Nanobody mutations at the surface of an M48 family metallopeptidase

Target, an M48 family metallopeptidase from Eubacteriales (possibly one domain of it): MIDYKLVLSARRTLALEITDNLEVLVRAPMKLGKDKIDDFVVSHYDWIEKHMEKARIRQEKYPEPDDAEIRELIIKAKQYLPVRTVHFAELMGLKPRHVKITSAQKRLGSCSGKNGICFSWRLMRYPEAAIDYVIVHELAHIEHKNHGKLFYNRIEEILPDFRERRAALR

Starting nanobody: QVQLQESGGGLVQAGGSLRLSCKASGITFSTYDMTWYRQAPGKERELVALIGRSGIIFTVDSVKGRFTISRDNVQNTVYLEMNNLKPEDTAVYYCNARRFNSPRQYWGQGTQVTVSS

Folding the sequences together gives this model.
Amino acid sequence: MIDYKLVLSARRTLALEITDNLEVLVRAPMKLGKDKIDDFVVSHYDWIEKHMEKARIRQEKYPEPDDAEIRELIIKAKQYLPVRTVHFAELMGLKPRHVKITSAQKRLGSCSGKNGICFSWRLMRYPEAAIDYVIVHELAHIEHKNHGKLFYNRIEEILPDFRERRAALR
Amino acid sequence: QVQLQESGGGLVQAGGSLRLSCKASGITFSTYDMTWYRQAPGKERELVALIGRSGIIFTVDSVKGRFTISRDNVQNTVYLEMNNLKPEDTAVYYCNARRFNSPRQYWGQGTQVTVSS
């Protein structure tokens, strides 16, 4: 049996993911029996093996920062992100509910349905032009909840070179 | 000539309160985002609170609920109301002014806040 971490919640479906720490994580309904969860994992062993290998390759190319680098990135995030977010919010005529800095690994930024904006301190590893694109991207979600033409038109009004900035995130 | 002049610092016992002021001259104050920073001995300068030209406020978690930033565009002054002060709040407090898409920013000389235990 492959070892896995289990997170129970009010969801109705099973979900499987490989974390950046090379761990198998299962998200399951609270009422689902352990036997069904184990069967789900066993039935996806090929998927798990494939995605574990992809994660190992990625980890070798992009090693996790050490504690000293993390502290520096957090300091940079706290000094840069609030200032730039307020500047762009004012330029766009928008008012985020809050701005928070988090340790999220998969998303560099997010905007909740109630217009709370979060940024990962990992964002600070990118050039400032790309950081500003992420800021404007999340602020634009206050007005446009999907990635349609109006959403990108709004971003282009603020950052005419947004395609170049976005490319620097890759 | 742009000048930012902080005042209101001093020595206070833990749990006490201070009100910092920063008066600006030589800029069109209403178009600037105003920020309070602080720097304790041997530490890097850190952002404490920011108030944008439109009134958007950001306050760092360590002082949230205790410190309140405000501005008066008639008096060209930004304030920092500091309540329930702790020894960890001991630092030189600096006023900063920025405007969007300008590389230029302005700094005050700083005012000392000392919180005794």
């Amino acid at each position: 049996m492959i070892d896995y971490k289990l997170v129970l919640s009010a969801r109705r479906t099973l979900a499987l993911e490989i974390t950046d720490n090379l761990e198998v994580l299962v998200r399951a309904p609270m009422k689902l029996g352990k036997d069904k969860i184990d069967d789900f994992v066993v039935s996806h062993y090929d998927w798990i093996e494939k995605h574990m290998e992809k994660a190992r390759i990625r980890q070798e190319k992009y090693p996790e920062p050490d504690d000293a680098e993390i502290r520096e990135l957090i300091i940079k995030a706290k000094q840069y992100l609030p200032v730039r977010t307020v500047h762009f919010a004012e330029l766009m005529g928008l008012k985020p509910r809050h701005v928070k800095i988090t340790s999220a690994q998969k998303r560099l930024g997010s905007c909740s349905g109630k217009n709370g904006i979060c940024f990962s301190w990992r964002l600070m590893r990118y050039p400032e032009a790309a950081i500003d694109y992420v800021i404007v991207h999340e602020l634009a979600h206050i007005e446009h909840k999907n990635h349609g033409k109006l959403f990108y038109n709004r971003i282009e009004e603020i950052l005419p070179d947004f395609r170049e900035r976005r490319a620097a995130l890759r | 000539q742009v000048q930012l002049q902080e005042s209101g610092g001093g020595l206070v016992q833990a749990g006490g309160s201070l009100r910092l002021s920063c008066k600006a001259s030589g800029i069109t104050f209403s178009t600037y985002d105003m920020t309070w920073y602080r720097q304790a001995p041997g530490k890097e300068r850190e952002l404490v609170a920011l108030i944008g030209r439109s009134g958007i406020i950001f306050t760092v978690d360590s002082v949230k609920g205790r410190f309140t930033i405000s501005r008066d565009n008639v008096q060209n002054t930004v304030y920092l109301e500091m309540n329930n002060l702790k020894p960890e709040d001991t630092a030189v407090y600096y006023c900063n002014a920025r405007r969007f898409n300008s590389p230029r920013q302005y700094w005050g000389q700083g005012t000392q806040v000392t919180v005794s235990s």

The site centers on a target helix that carries nonpolar P82, V83 and V86 alongside Q79, R84, H87, F88 and acidic E90. K95 follows in a loop and V99 in a strand. Residues are numbered sequentially along each chain, not by an antibody scheme.

All structures and binding changes here come from computer prediction, not from the lab. Each design mutates the nanobody and is compared with the parent, the best design so far.

1. What does I56L do? In CDR2, I56 rests against target V86, A89 and K95. Result: The mutation is predicted to destabilize the complex severely, and the starting nanobody remains the parent. No reliable pose emerges. Leucine differs only in where it branches, and the contacts do not explain so large an effect.

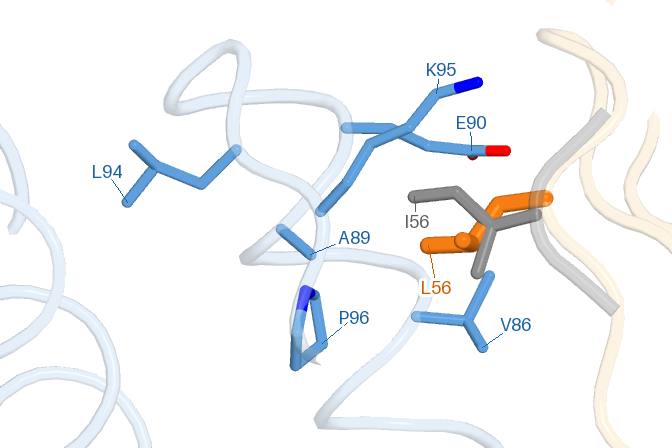
I56L near target V86, A89 and K95, with the old side chain gray, the new one orange and target residues blue. Here and below, any dashes link polar atoms that lie close in one sampled model; the text counts only contacts that most of the models share.

2. How does D33K/L50Y fare? D33 in CDR1 lies near target E90, which shares its negative charge, and L50 in CDR2 touches target V83 and V86. Result: Predicted affinity falls sharply, and the pair is dropped. The model cannot place this binder with confidence. Lysine's charge may suit the neighboring valines poorly, or tyrosine may be too bulky.

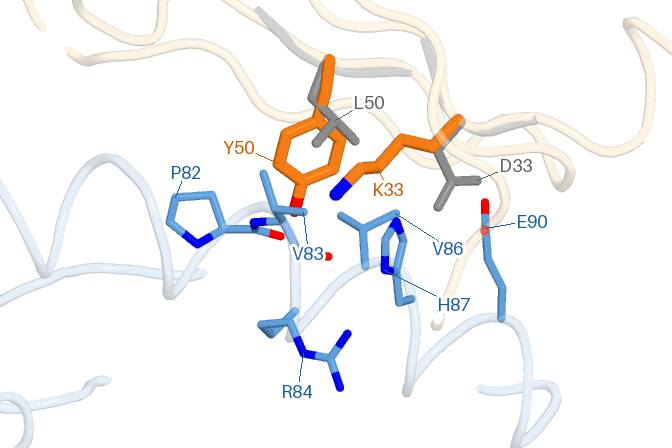
D33K/L50Y overlaid on the parent's pose, near target V83, V86 and E90.

3. What follows from D33L/F58Y? D33 sits by the acidic target E90, while F58 in CDR2 leans on target P82. Result: The pair is predicted to improve binding, and this design becomes the parent. L33 packs against target V86 and H87, Y58 reaches target V99 as well as P82, and binder L50 also meets P82. Less charge repulsion and more nonpolar contact probably help, though neither mutation is tested alone.

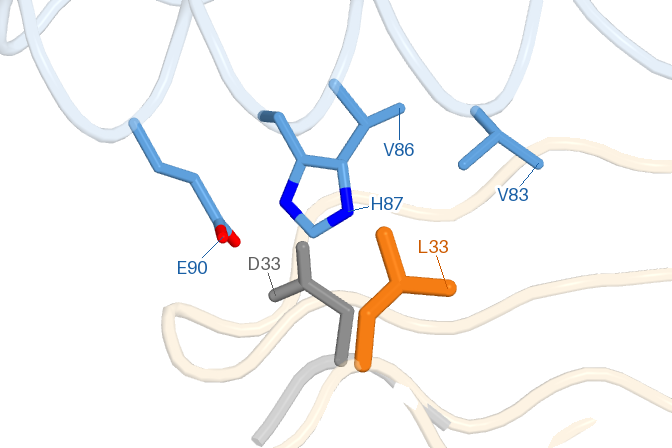
D33L beside target V83, V86, H87 and E90.

4. What about S54K/I56L in CDR2? S54 touches and hydrogen-bonds to target E90, and I56 now contacts target V86, E90 and K95. Result: Predicted affinity rises, so both mutations carry forward. K54 hydrogen-bonds to E90, including its backbone, and the backbones of binder G55 and L56 add bonds to it. L56 keeps the old packing, and binder N101 bonds to target R84. The loop seems to cradle E90 more fully. Given design 1, the effect of I56L apparently depends on the surrounding residues.

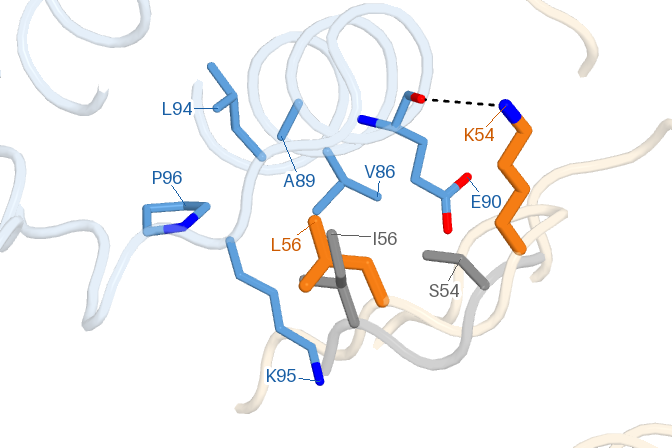
I56L/S54K near target V86, E90 and K95.

5. How does R98W change things? R98 in CDR3 contacts target V83. Result: The mutation is predicted to stabilize the complex and joins the parent. W98 spreads across target V83, R84 and H87, although binder N101 loses its bond to R84. The broad ring probably covers this surface better, and it removes a positive charge from the vicinity of R84.

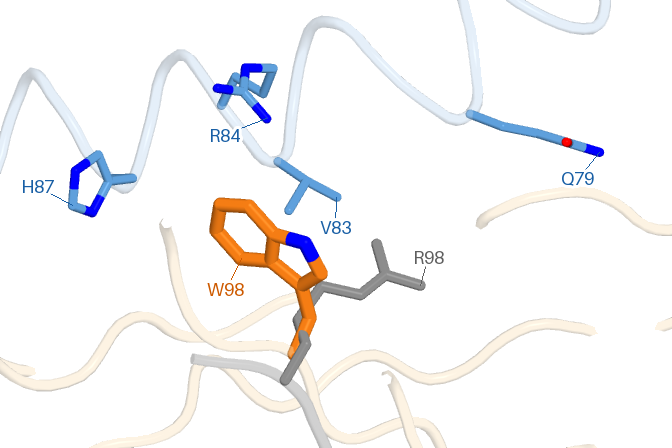
R98W with target V83, R84 and H87.

6. What does R53Y do? In the parent, R53 of CDR2 holds target E90 only through a backbone hydrogen bond. Result: Predicted binding is essentially unchanged, and R53 stays. Y53 makes the same bond, which needs no particular side chain.

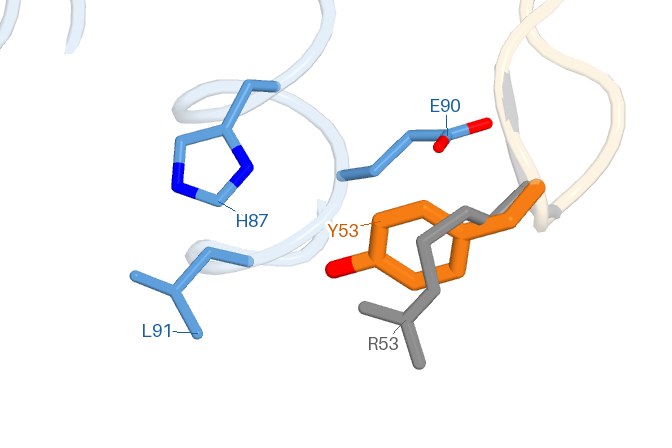
R53Y near target H87, E90 and L91.

7. What happens with G52R? G52 in CDR2 just grazes target V86 and E90. Result: This design scores far below the parent and is set aside. It has no dependable pose. Although arginine could pair with E90, there is probably too little room where glycine sits.

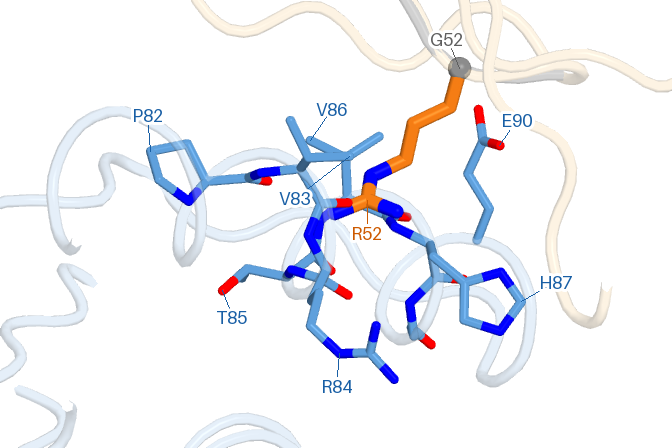
G52R overlaid on the parent's pose, near target V86, H87 and E90.

8. How does L50A/Y58R perform? L50 covers target P82, V83 and V86, and Y58 lies against target P82 and V99. Result: The pair is predicted to weaken binding greatly, so the parent stands. The binder's placement becomes uncertain. Alanine may leave a gap, and arginine brings charge to a nonpolar patch; either could be responsible.

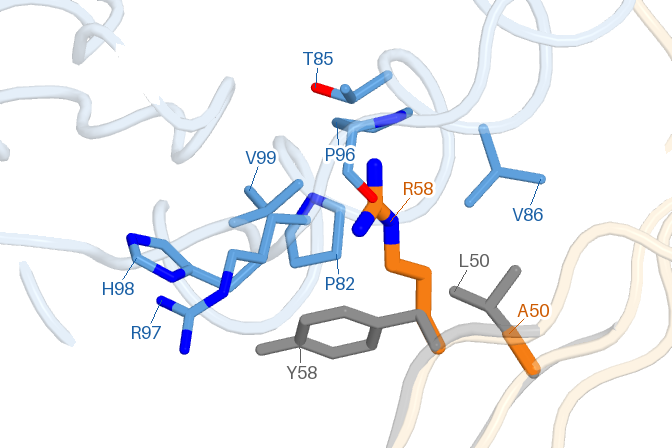
L50A/Y58R overlaid on the parent's pose, near target P82, V86 and V99.

9. What comes of L50H/G52Q? L50 sits on target P82, V83 and V86, while G52 makes only faint contact with V86 and E90. Result: Predicted affinity drops steeply, and neither mutation is kept. The binder adopts another pose, with H50 against target Q79, and Q52 touching target Y80 and hydrogen-bonding to R84. Polar or crowding side chains may no longer fit the original arrangement.

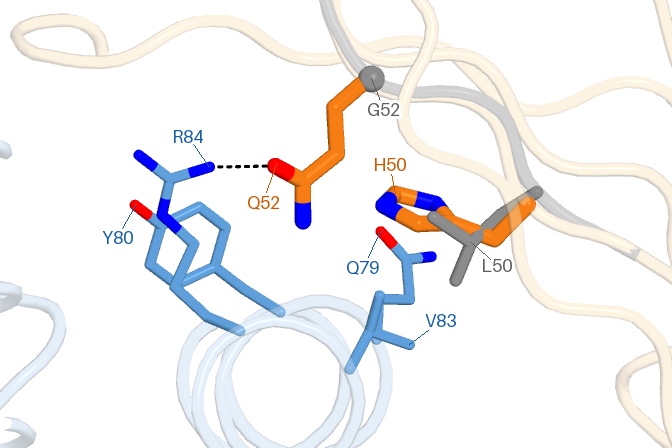
L50H/G52Q near target Q79, Y80 and R84, with the parent overlaid on the new pose.

10. What is the effect of R53L? R53 offers target E90 a backbone hydrogen bond. Result: The design scores level with the parent, which is retained. L53 preserves the bond, again suggesting that arginine's charge matters little here.

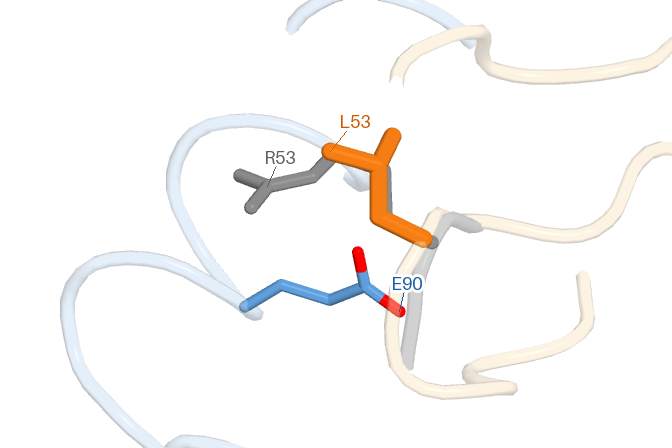
R53L beside target E90.

11. What about L33Y/R53Q? L33 now nestles against target V83, V86 and H87, and the R53 backbone bonds to target E90. Result: The pair is predicted to impair binding and is not adopted. Q53 keeps the backbone bond. Y33 still touches V86 and H87 and hydrogen-bonds to the latter, but leaves V83. Binder E44, L50 and W98 also lose contact with target I75, P82 and R84, respectively. Since position 53 tolerates other changes, tyrosine's bulk is the likelier cause.

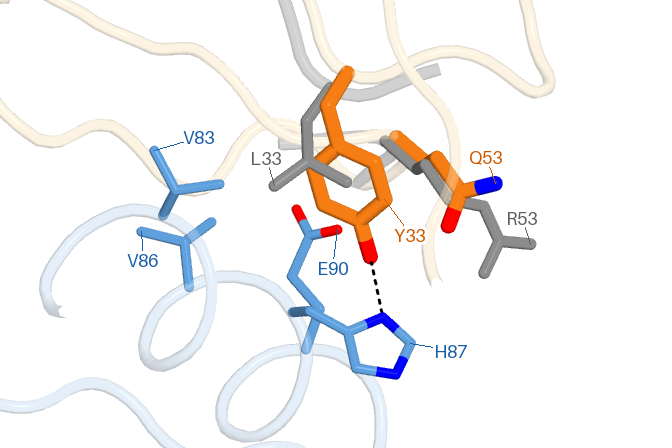
L33Y/R53Q with target V83, V86, H87 and E90.

12. How does L50V/G55H compare? L50 contacts target P82, V83 and V86, and the G55 backbone bonds to target E90. Result: Predicted affinity holds about steady, and the parent stays. V50 gives up P82, but binder L47 moves against P82 and V83, perhaps compensating. H55 keeps the backbone bond, while binder K54 loses its bond to the E90 backbone.

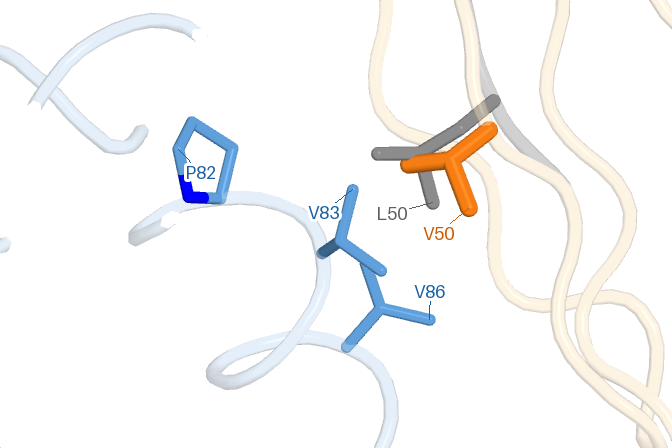
L50V against target P82, V83 and V86.

13. What follows from G52D/R53T? G52 brushes target V86 and E90, and R53 bonds to E90 through its backbone. Result: These mutations are predicted to destabilize the complex badly and are discarded. No trustworthy pose is found. Aspartate puts a negative charge near E90, but crowding would better explain why every design replacing G52 fares poorly.

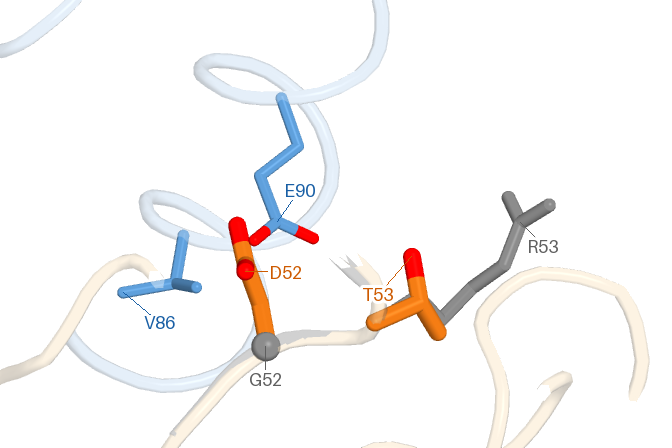
G52D/R53T overlaid on the parent's pose, near target V86 and E90.

14. What does F100I do? F100 in CDR3 lies against target R84, H87 and F88. Result: Predicted binding barely changes, and F100 remains. I100 touches only H87, so the other contacts seem to add little.

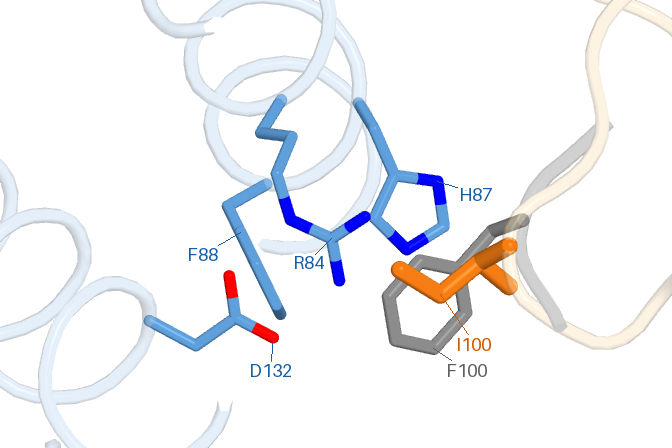
F100I near target R84, H87 and F88.

15. How does G55S/Y58W fare? The G55 backbone bonds to target E90, and Y58 rests on target P82 and V99. Result: The design scores about the same as the parent and does not replace it. S55 keeps the bond. W58 keeps both contacts and hydrogen-bonds to the V99 backbone, and binder L47 meets P82. Tyrosine may already cover this patch adequately.

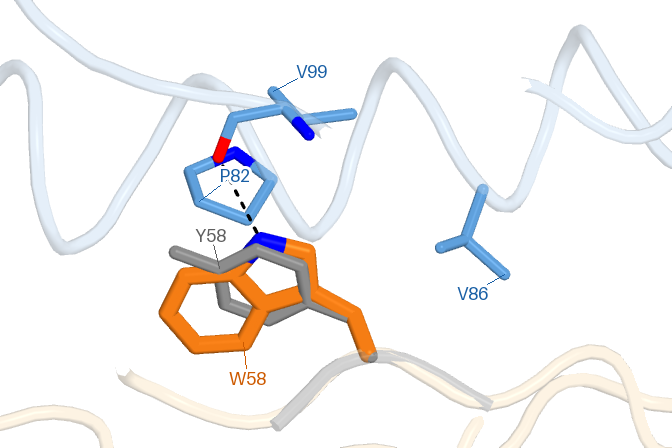
Y58W with target P82, V86 and V99.

16. What happens with L33K/K54G? L33 touches target V83, V86 and H87, while K54 packs against and hydrogen-bonds to target E90. Result: The pair is predicted to impair binding severely, leaving the parent in place. The model settles on no convincing pose. Lysine at 33 may bury a charge, as suspected in design 2, and glycine may loosen the loop around E90.

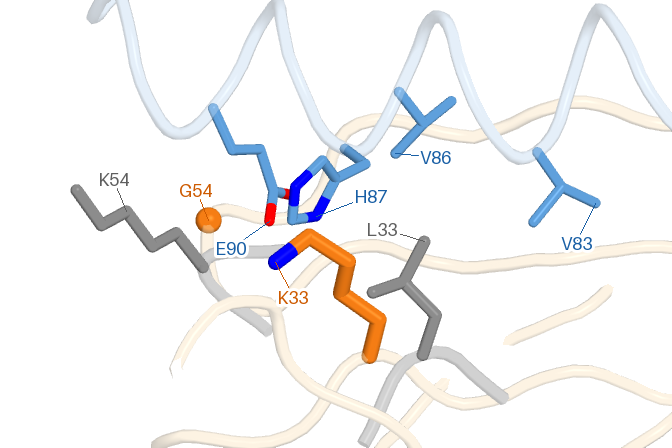
L33K/K54G overlaid on the parent's pose, near target V83, V86, H87 and E90.

17. What is the effect of F100W? F100 meets target R84, H87 and F88. Result: Predicted affinity is much the same, and the parent is kept. W100 retains these contacts and extends to target D132, but more coverage here apparently brings little.

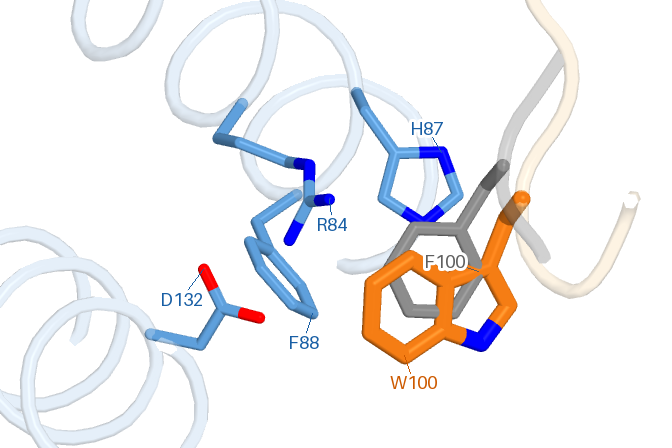
F100W near target R84, H87, F88 and D132.

The best overall is design 5, which carries D33L/S54K/I56L/F58Y/R98W. It scores far above the starting nanobody, and its interface is predicted with confidence.

Final nanobody: QVQLQESGGGLVQAGGSLRLSCKASGITFSTYLMTWYRQAPGKERELVALIGRKGLIYTVDSVKGRFTISRDNVQNTVYLEMNNLKPEDTAVYYCNAWRFNSPRQYWGQGTQVTVSS

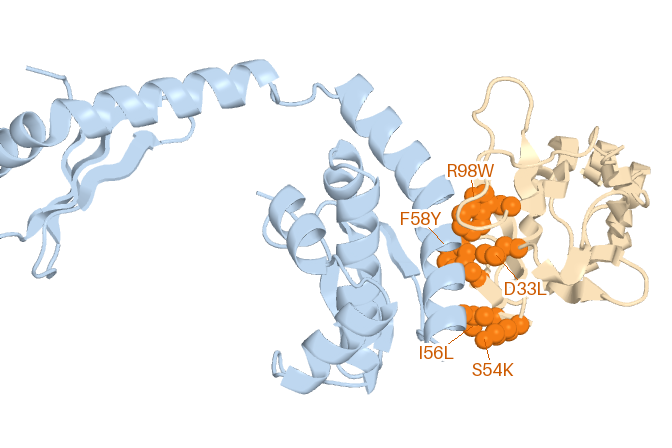
The final complex, with the target pale blue, the nanobody pale orange and side chains that differ from the start as orange spheres.

What does this target want from a binder? The predictions favor nonpolar cover for its helix: leucine at binder position 33, leucine or possibly valine at 50, an aromatic ring at 58 over target P82 and V99, and tryptophan at 98 across target V83, R84 and H87. They also favor a CDR2 loop that surrounds target E90 with backbone hydrogen bonds from positions 53 to 56, with glycine at 52 and with K54 and L56 taken together. Framework Y37, E44 and R45 add contacts with target Q79 and I75. Binder positions 53, 55 and 100 accept varied side chains without predicted gain.

The predictions argue against replacing G52 and against making I56L alone in the starting nanobody. On the less certain evidence of paired mutations, they also disfavor charge or a large ring at 33, a tiny, polar or bulky residue at 50, glycine at 54 and arginine at 58.